# Editing a nanobody against a DUF559 domain-containing protein

The target is a DUF559 domain-containing protein, possibly one domain of a longer chain. Its binding site is mostly helical, with an exposed loop among the helices.

Target sequence: MKAMLKLDDEVAGCNLTAARLYGLPLPAHLNERSVHVVTPALNASMTRPGVALHRYKELRTSSFFDLPLISVPQLFVELAPILNVAELTTLGEAAIGPWHGEALTSLSSLRREVTDRDRIHDRKTTESALEMMREGVDSPRETWLRLWLINHGFPEPVIHPAIRCSVVPGVLHPDLGYPEKKVAIEYEGDHHRSSDAQFAADNRRLEALNAAGWTVLRVSKKTNMMQFARILKHHLT

The binder is a 115-residue nanobody, numbered sequentially along its chain.

Starting sequence: QVQLQESGGGLVQPGGSLRLSCAASGSISDIDSMGWYRQPPGKQREWVATISSEGFTNYADSVKGRFAISRDNAKNTVYLQMNDLKPEDTAVYYCNALKGLRFSWGQGTQVTVSS

Backbone model:
């Protein structure tokens, strides 16, 4: 991939190639191996095995670790035809969030890209994702869980609610919550190999939340989500 | 596109009841949830109640115990039974539907609670 982007100074990475190089989340079923590149030169051609050439007159690029890539706002719009709303929302929240330190773009820049364009191949998907996007989301799993709750008729949860617990210094931030009901929801990763120190720290955190009167519900990839929904409903009633 | 039509609004005295209806048409397969929002005079739209395709219901605290959301899947219609109405329930009530993470909205129906 890097070598292909350095072969022609007039091309930039785009599409799935740029998303991967930016470190943005993609669904697992998008496993295409082609290298996607884009040029503003509408008459350009390139015949190389495994290379997909795209043409876009109004291309804007960014230098990302010395690689020329399509700008993130343009990438967001480019990917809408091949992602669903949830997938594009997840990618967009990663792009504006603290996932890799500095945000790659802003929500306002994404909205401006959509507003300034005369033509968007999938305007509905793009606009729906923008409507669902929130700032400050830390992982695709948090995005998935938030959207799952909305889809199943729950009120939209607060992202990283601030919980002051008297038994620990500072403020705790579970993944999601309903502060008016003192319900916190945490997505548990697949961590069968957590250290003894991490396990003890997790238990102290749970004890502090419980002591502050919060119910903590945990979700993992093995959770029966309909059973979780019934339990959550009970605590929100 | 999901198309929504509300009905059943009107004028009612405090303590009275109304039943709102919201009929869905168009591309209605696989609607994930339907719900009601309201916009009081001079205020922002606020959530009232939601019902999922699995039948889970949720309510704003201000209406719990007084309002009941239900659905008739055969008619693709969602109802809001509003009991013990108070002047603060006065608003334009909007139906919505969520499908594929896209919201569709009705045009609204006025509910006025006044003596």
């Amino acid at each position: 991939m890097k070598a292909m982007l350095k072969l022609d100074d007039e091309v930039a990475g785009c599409n799935l190639t740029a998303a991967r190089l930016y470190g943005l989340p993609l669904p697992a079923h998008l496993n295409e191996r082609s290298v996607h590149v884009v040029t503003p030169a509408l008459n350009a051609s390139m015949t190389r095995p495994g290379v997909a050439l795209h043409r876009y007159k109004e291309l804007r690029t960014s230098s990302f670790f010395d690689l020329p890539l399509i700008s993130v706002p343009q990438l967001f719009v480019e990917l809408a035809p091949i992602l669903n709303v949830a997938e594009l929302t997840t990618l967009g929240e990663a792009a504006i969030g603290p996932w890799h330190g500095e945000a790659l773009t802003s929500l306002s820049s994404l909205r401006r890209e959509v507003t300034d364009r005369d033509r968007i191949h999938d305007r509905k998907t793009t606009e729906s994702a923008l409507e669902m996007m929130r700032e400050g989301v830390d992982s695709p799993r948090e995005t998935w869980l938030r959207l799952w709750l909305i889809n199943h008729g729950f009120p939209e949860p607060v992202i990283h609610p601030a919980i002051r617990c008297s038994v620990v210094p500072g403020v705790l931030h579970p993944d999601l919550g309903y502060p008016e009901k003192k319900v916190a929801i945490e997505y548990e990763g697949d961590h069968h190999r957590s250290s003894d120190a991490q396990f003890a720290a997790d238990n102290r955190r749970l004890e502090a939340l419980n002591a502050a009167g919060w119910t903590v519900l945990r979700v993992s990839k093995k959770t029966n989500m309909m059973q979780f929904a019934r339990i959550l409903k009970h605590h929100l009633t | 596109q999901v198309q929504l039509q509300e009905s059943g609004g009107g004028l009612v005295q405090p303590g009275g009841s109304l039943r709102l209806s919201c009929a869905a048409s168009g591309s209605i397969s696989d609607i994930d949830s339907m719900g009601w929002y309201r916009q009081p005079p001079g205020k922002q739209r606020e959530w009232v109640a939601t019902i999922s395709s699995e039948g889970f219901t949720n309510y704003a605290d201000s209406v719990k115990g007084r309002f009941a959301i239900s659905r008739d899947n055969a008619k693709n219609t969602v109802y809001l039974q509003m009991n013990d109405l108070k002047p603060e329930d006065t608003a334009v009530y909007y139906c919505n539907a969520l499908k594929g993470l896209r919201f569709s909205w009705g045009q609204g129906t006025q509910v006025t609670v006044s003596s």

All structures are computed, and every statement about binding rests on prediction rather than measurement. Each round edits the baseline, the best design so far.

## The CDR2 and CDR3 contacts

Round 1 tests N58I/F103R, and the binder is predicted to hold the target far more loosely. In the baseline, CDR2 Asn58 hydrogen-bonds to the backbone of target Gly153 and rests against Phe154 and Pro155, while CDR3 Phe103 touches target Met132. Isoleucine cannot make that bond, and arginine brings charge to a nonpolar contact. The variant has no reliable pose, and either edit could be responsible.

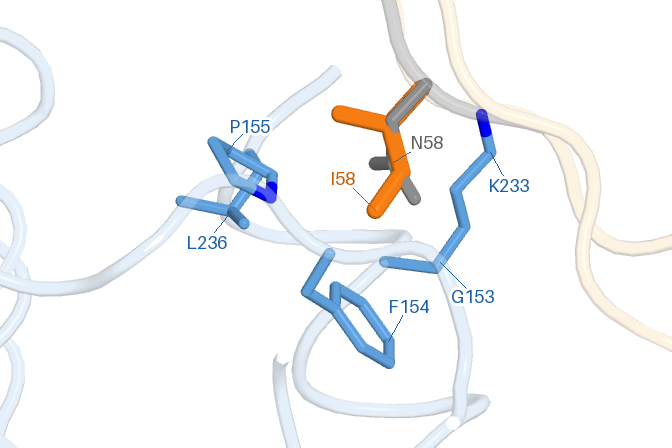
N58I (old side chain gray, new orange) is overlaid on the earlier pose near target Gly153, Phe154 and Pro155 (blue). Each close-up shows one of several predicted models, with close polar atoms joined by dashes; only those that persist from model to model count as bonds in the text.

In round 2, with E54D/L101F, the modelled hold is much weaker. CDR2 Glu54 originally hydrogen-bonds to target His152 and touches Met226, and CDR3 Leu101 sits among target Val85, Ala86, Met132, Leu147 and Asn151. Aspartate may fall short, or phenylalanine may crowd this largely hydrophobic pocket, but no dependable structure emerges to tell.

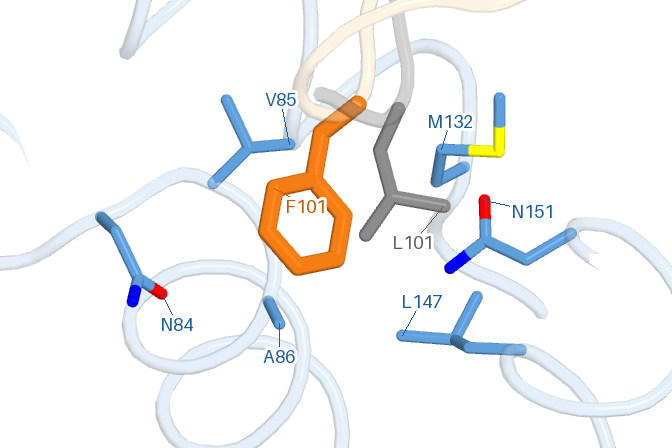
L101F is overlaid on the earlier pose among target Val85, Ala86, Met132 and Leu147.

Round 3 tries T50Q, which is predicted to bind far less strongly. CDR2 Thr50 lies against target Gly153, and the longer glutamine yields no convincing pose. It may fit poorly among its present neighbours.

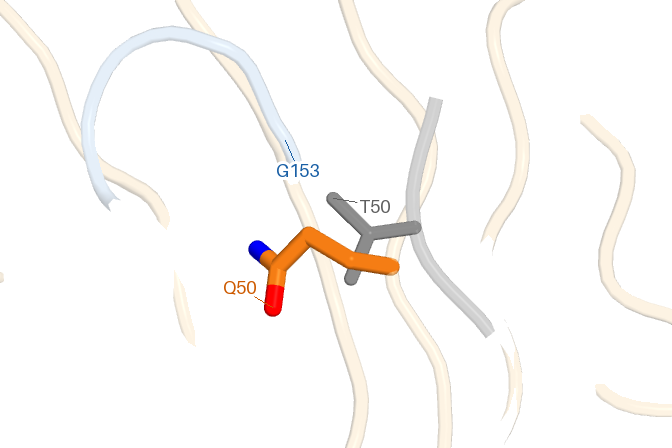
T50Q is shown beside target Gly153.

In round 4, the computed affinity of F56V sinks far below the baseline. CDR2 Phe56 covers target Met226, Ala229 and Arg230, a surface that the smaller valine probably cannot span. The model no longer places the binder with confidence, suggesting that this design relies on the ring.

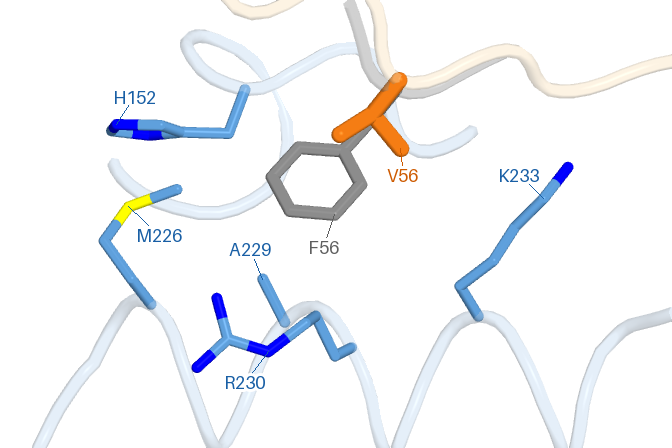
F56V is overlaid on the earlier pose near target Met226, Ala229 and Arg230.

For F56D/L101Y in round 5, predicted binding strength shrinks sharply. Aspartate replaces the same ring with a small charged group, and tyrosine brings bulk and a hydroxyl to the pocket that holds binder Leu101. Both are plausible liabilities, though the pose is again unresolved. The starting design remains the baseline.

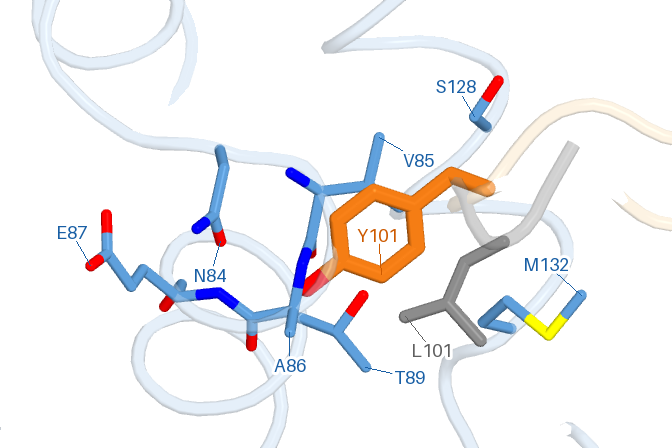
L101Y is overlaid on the earlier pose near target Val85, Ala86, Ser128 and Met132.

## The target loop at Gly153 to Pro155

Carrying T50Q/N58Y in round 6, the nanobody is predicted to be a stronger binder, and both edits are kept. Binder Gln50 hydrogen-bonds to the backbone of target Gly153 and Phe154. Tyr58 gives up the asparagine's bond but extends the packing from target Phe154 and Pro155 to Leu236 and Thr237. Binder Glu54 also gains a salt bridge to target Lys233, while a few contacts elsewhere lapse.

Since T50Q alone fares badly, the tyrosine makes the difference in this pairing. It plausibly supplies a broad packing surface and frees the loop backbone for glutamine.

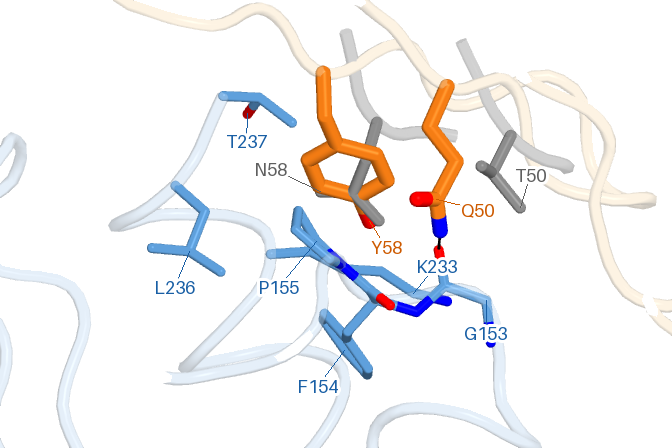
N58Y and T50Q are shown with target Gly153, Phe154, Pro155, Leu236 and Thr237.

## CDR3 and the facing helices

Round 7 introduces G100D/F103V, which is predicted to bind more tightly and becomes the baseline. Binder Asp100, like the glycine before it, only grazes target Val85 and Asn151. Val103 keeps the phenylalanine's contact with target Glu131 and loses the one with Met132. These contacts do not explain the gain.

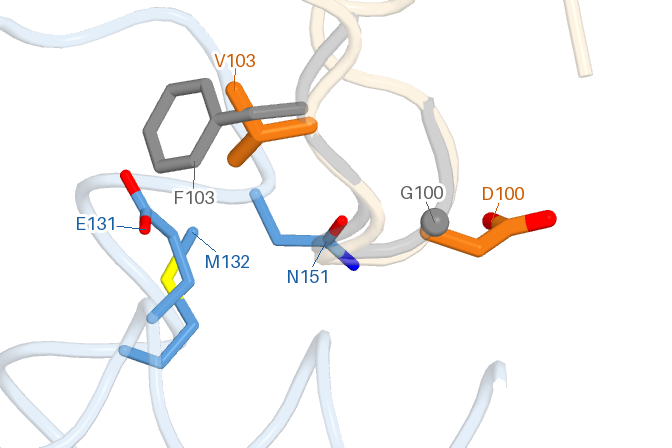
F103V and G100D are shown with target Glu131, Met132 and Asn151.

With T57N/L98R in round 8, the computed hold is much weaker, and no trustworthy pose remains. In the baseline, CDR2 Thr57 only brushes target Thr237, whereas CDR3 Leu98 packs against target Ile150. A charge on that hydrophobic contact is the likelier cause, although neither edit is tested alone.

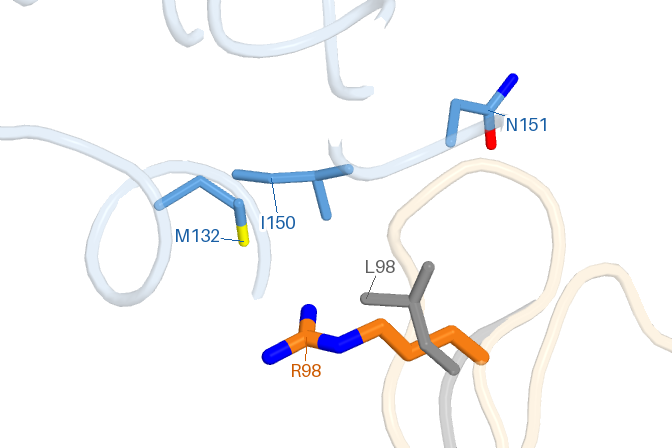
L98R is shown near target Met132, Ile150 and Asn151.

## Around target Pro155 and Ile150

In round 9, Q50T/Y58T appears in the model to bind far less strongly. Binder Thr50 loses both backbone bonds and makes no lasting contact, and Thr58 merely skims target Pro155. The binder shifts, gaining other contacts at target Asn151 and Gly153 but pulling its framework Trp47 off Pro155. Two short side chains probably cannot bridge the space that glutamine and tyrosine fill.

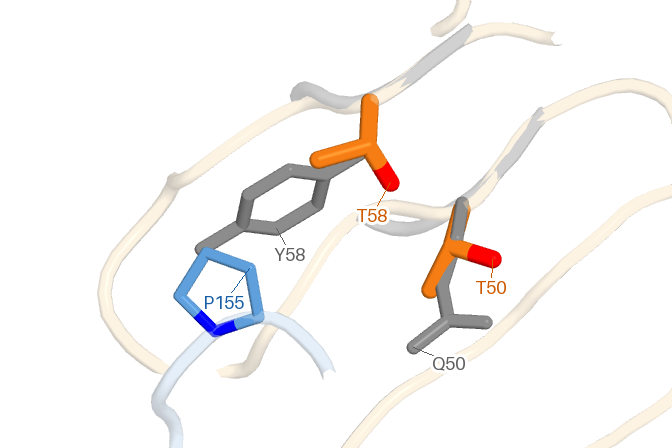
Y58T and Q50T are shown near target Pro155, with the old binder overlaid on the new pose.

Round 10 tests L98I, whose predicted affinity rises above the baseline, and the edit is carried forward. Isoleucine packs against target Ile150 as leucine does, and CDR1 Asp32 regains a contact with target Asn151. The branch nearer the backbone may seat CDR3 better while keeping the contact hydrophobic.

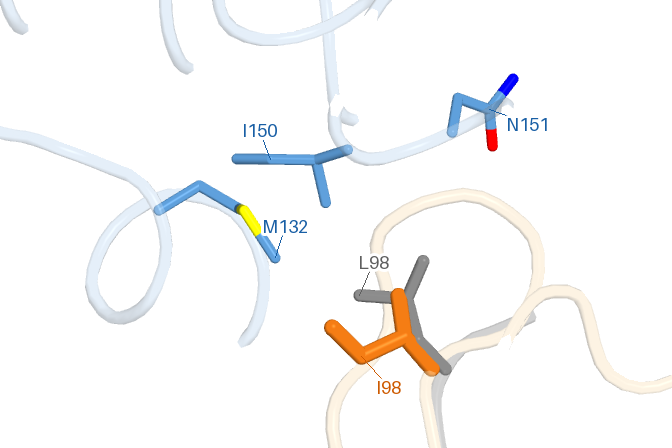
L98I is shown with target Met132, Ile150 and Asn151.

For Q50T/R102G in round 11, modelled binding strength declines. Binder Thr50 again forfeits the bonds to the target loop. CDR3 Arg102 lies along target Val85 and Lys124 and hydrogen-bonds to Thr125, whereas glycine has only a glancing contact with Ser128. Both edits remove hydrogen bonds, so the cost may be shared.

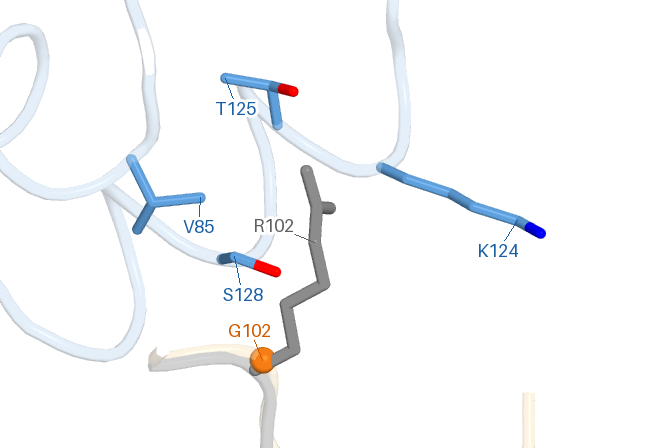
R102G is shown with target Val85, Lys124, Thr125 and Ser128.

## The surface between target Phe154 and Thr237

Carrying Y58N/I98L in round 12, the nanobody is expected to be a much weaker binder. Its Leu98 still meets target Ile150 and adds Met132. Asn58 recovers its bond to target Gly153 but cannot reach Leu236 or Thr237. Binder Gln50 loses both backbone bonds, and Glu54 its salt bridge. The pairing of Gln50 with Asn58 also fares badly in round 3, which suggests that the two amides compete for the loop.

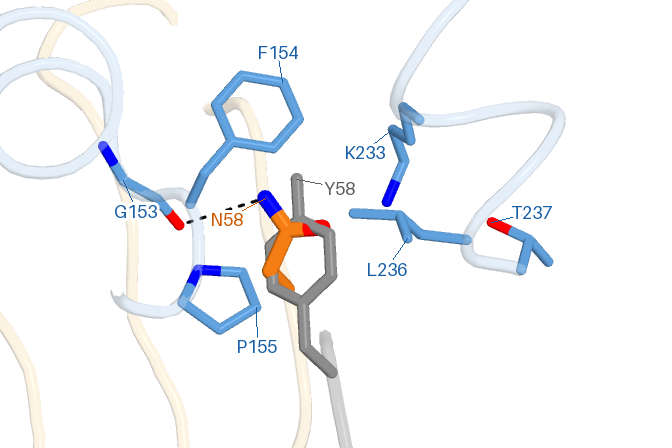
Y58N is shown with target Gly153, Phe154, Pro155, Leu236 and Thr237.

Round 13 tries Y58K/R102P, predicted to bind far more loosely, with no settled pose. Lysine replaces the packed ring of binder Tyr58 with a flexible positive chain near target Lys181. Proline removes the bond from binder Arg102 to target Thr125 and may distort CDR3. Their effects cannot be separated.

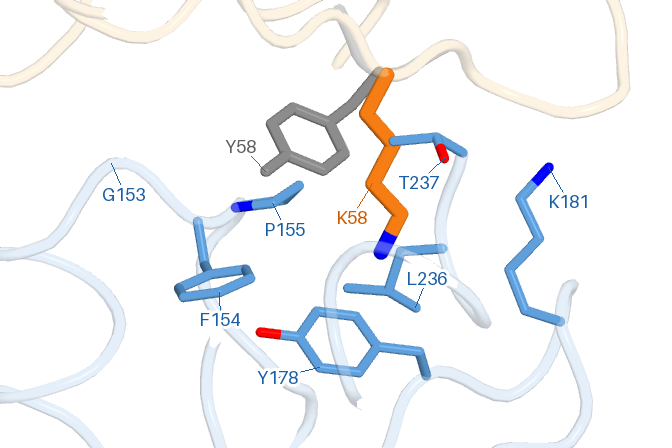
Y58K is overlaid on the earlier pose near target Phe154, Pro155, Lys181 and Leu236.

With S33R/Y58I in round 14, the modelled hold is far weaker. CDR1 Ser33 rests on target Gly153, and arginine instead hydrogen-bonds to the Phe154 backbone. Binder Ile58 retains target Pro155 and Leu236 but loses Phe154 and Thr237. The new bond may not offset the reduced packing, or the arginine may itself be costly.

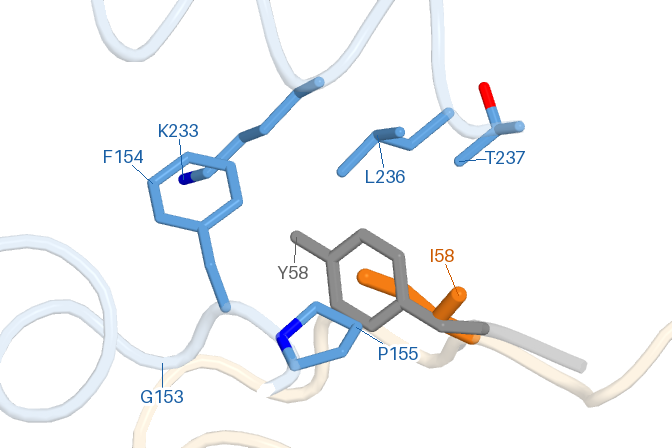
Y58I is shown with target Phe154, Pro155, Leu236 and Thr237.

In round 15, Q50R/F56V is predicted to bind more strongly, and both edits are kept. Binder Arg50 gives up the glutamine's backbone bonds and only skirts the target loop. Val56 loses the ring's contact with target Lys233 and lightly touches Thr237. Framework Lys64 gains a bond to the backbone of target Thr237, but the contacts do not fully explain the gain.

F56V may be tolerable here, unlike in round 4, because Phe56 has already left the target's Met226 patch and binder Tyr58 now anchors CDR2.

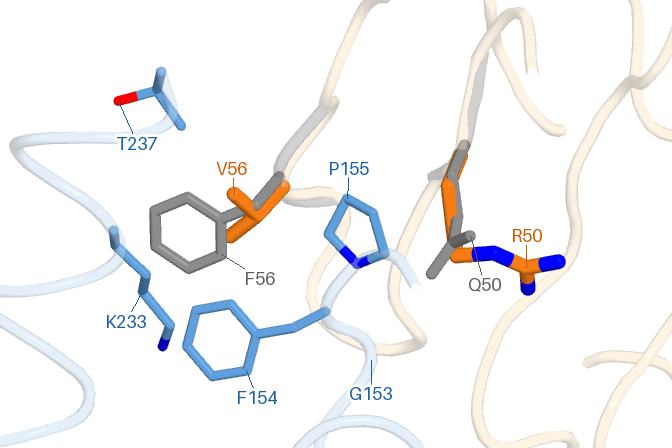
Q50R and F56V are shown with target Gly153, Phe154, Pro155, Lys233 and Thr237.

## The resulting interface

The best design is that of round 15, carrying T50R/F56V/N58Y/L98I/G100D/F103V. It has a confidently modelled interface and is predicted to bind far better than the start.

Final sequence: QVQLQESGGGLVQPGGSLRLSCAASGSISDIDSMGWYRQPPGKQREWVARISSEGVTYYADSVKGRFAISRDNAKNTVYLQMNDLKPEDTAVYYCNAIKDLRVSWGQGTQVTVSS

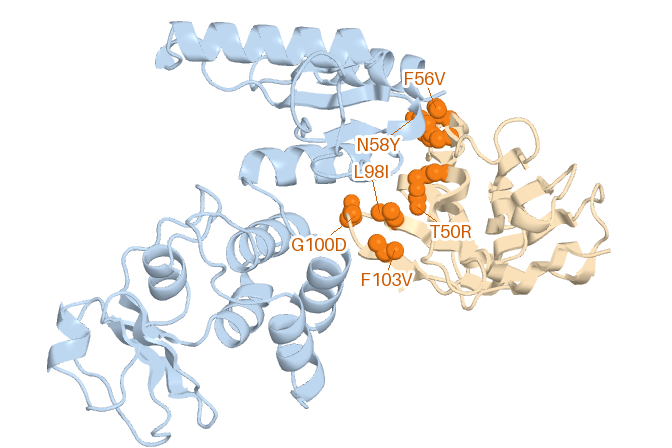
The final complex shows the target in pale blue, the binder in pale orange and the changed side chains as orange spheres.

The predictions favor tyrosine at binder position 58, spanning target Phe154, Pro155, Leu236 and Thr237, with binder Trp47 also on Pro155. In CDR3, they favor isoleucine at 98 against target Ile150, leucine at 101 in the hydrophobic pocket, and arginine at 102 bonding to target Thr125 and Ser128. Unedited framework residues add polar contacts, pairing binder Asp61 with target Lys181 and binder Trp105 with target Glu131.

Binder positions 50 and 56 depend on context: glutamine or arginine at 50, and valine at 56, appear in improved designs only alongside Tyr58. The predictions argue against replacing that tyrosine, placing aromatic rings at 101 or arginine at 98, and using glycine or proline at 102, although these cautions all come from paired edits.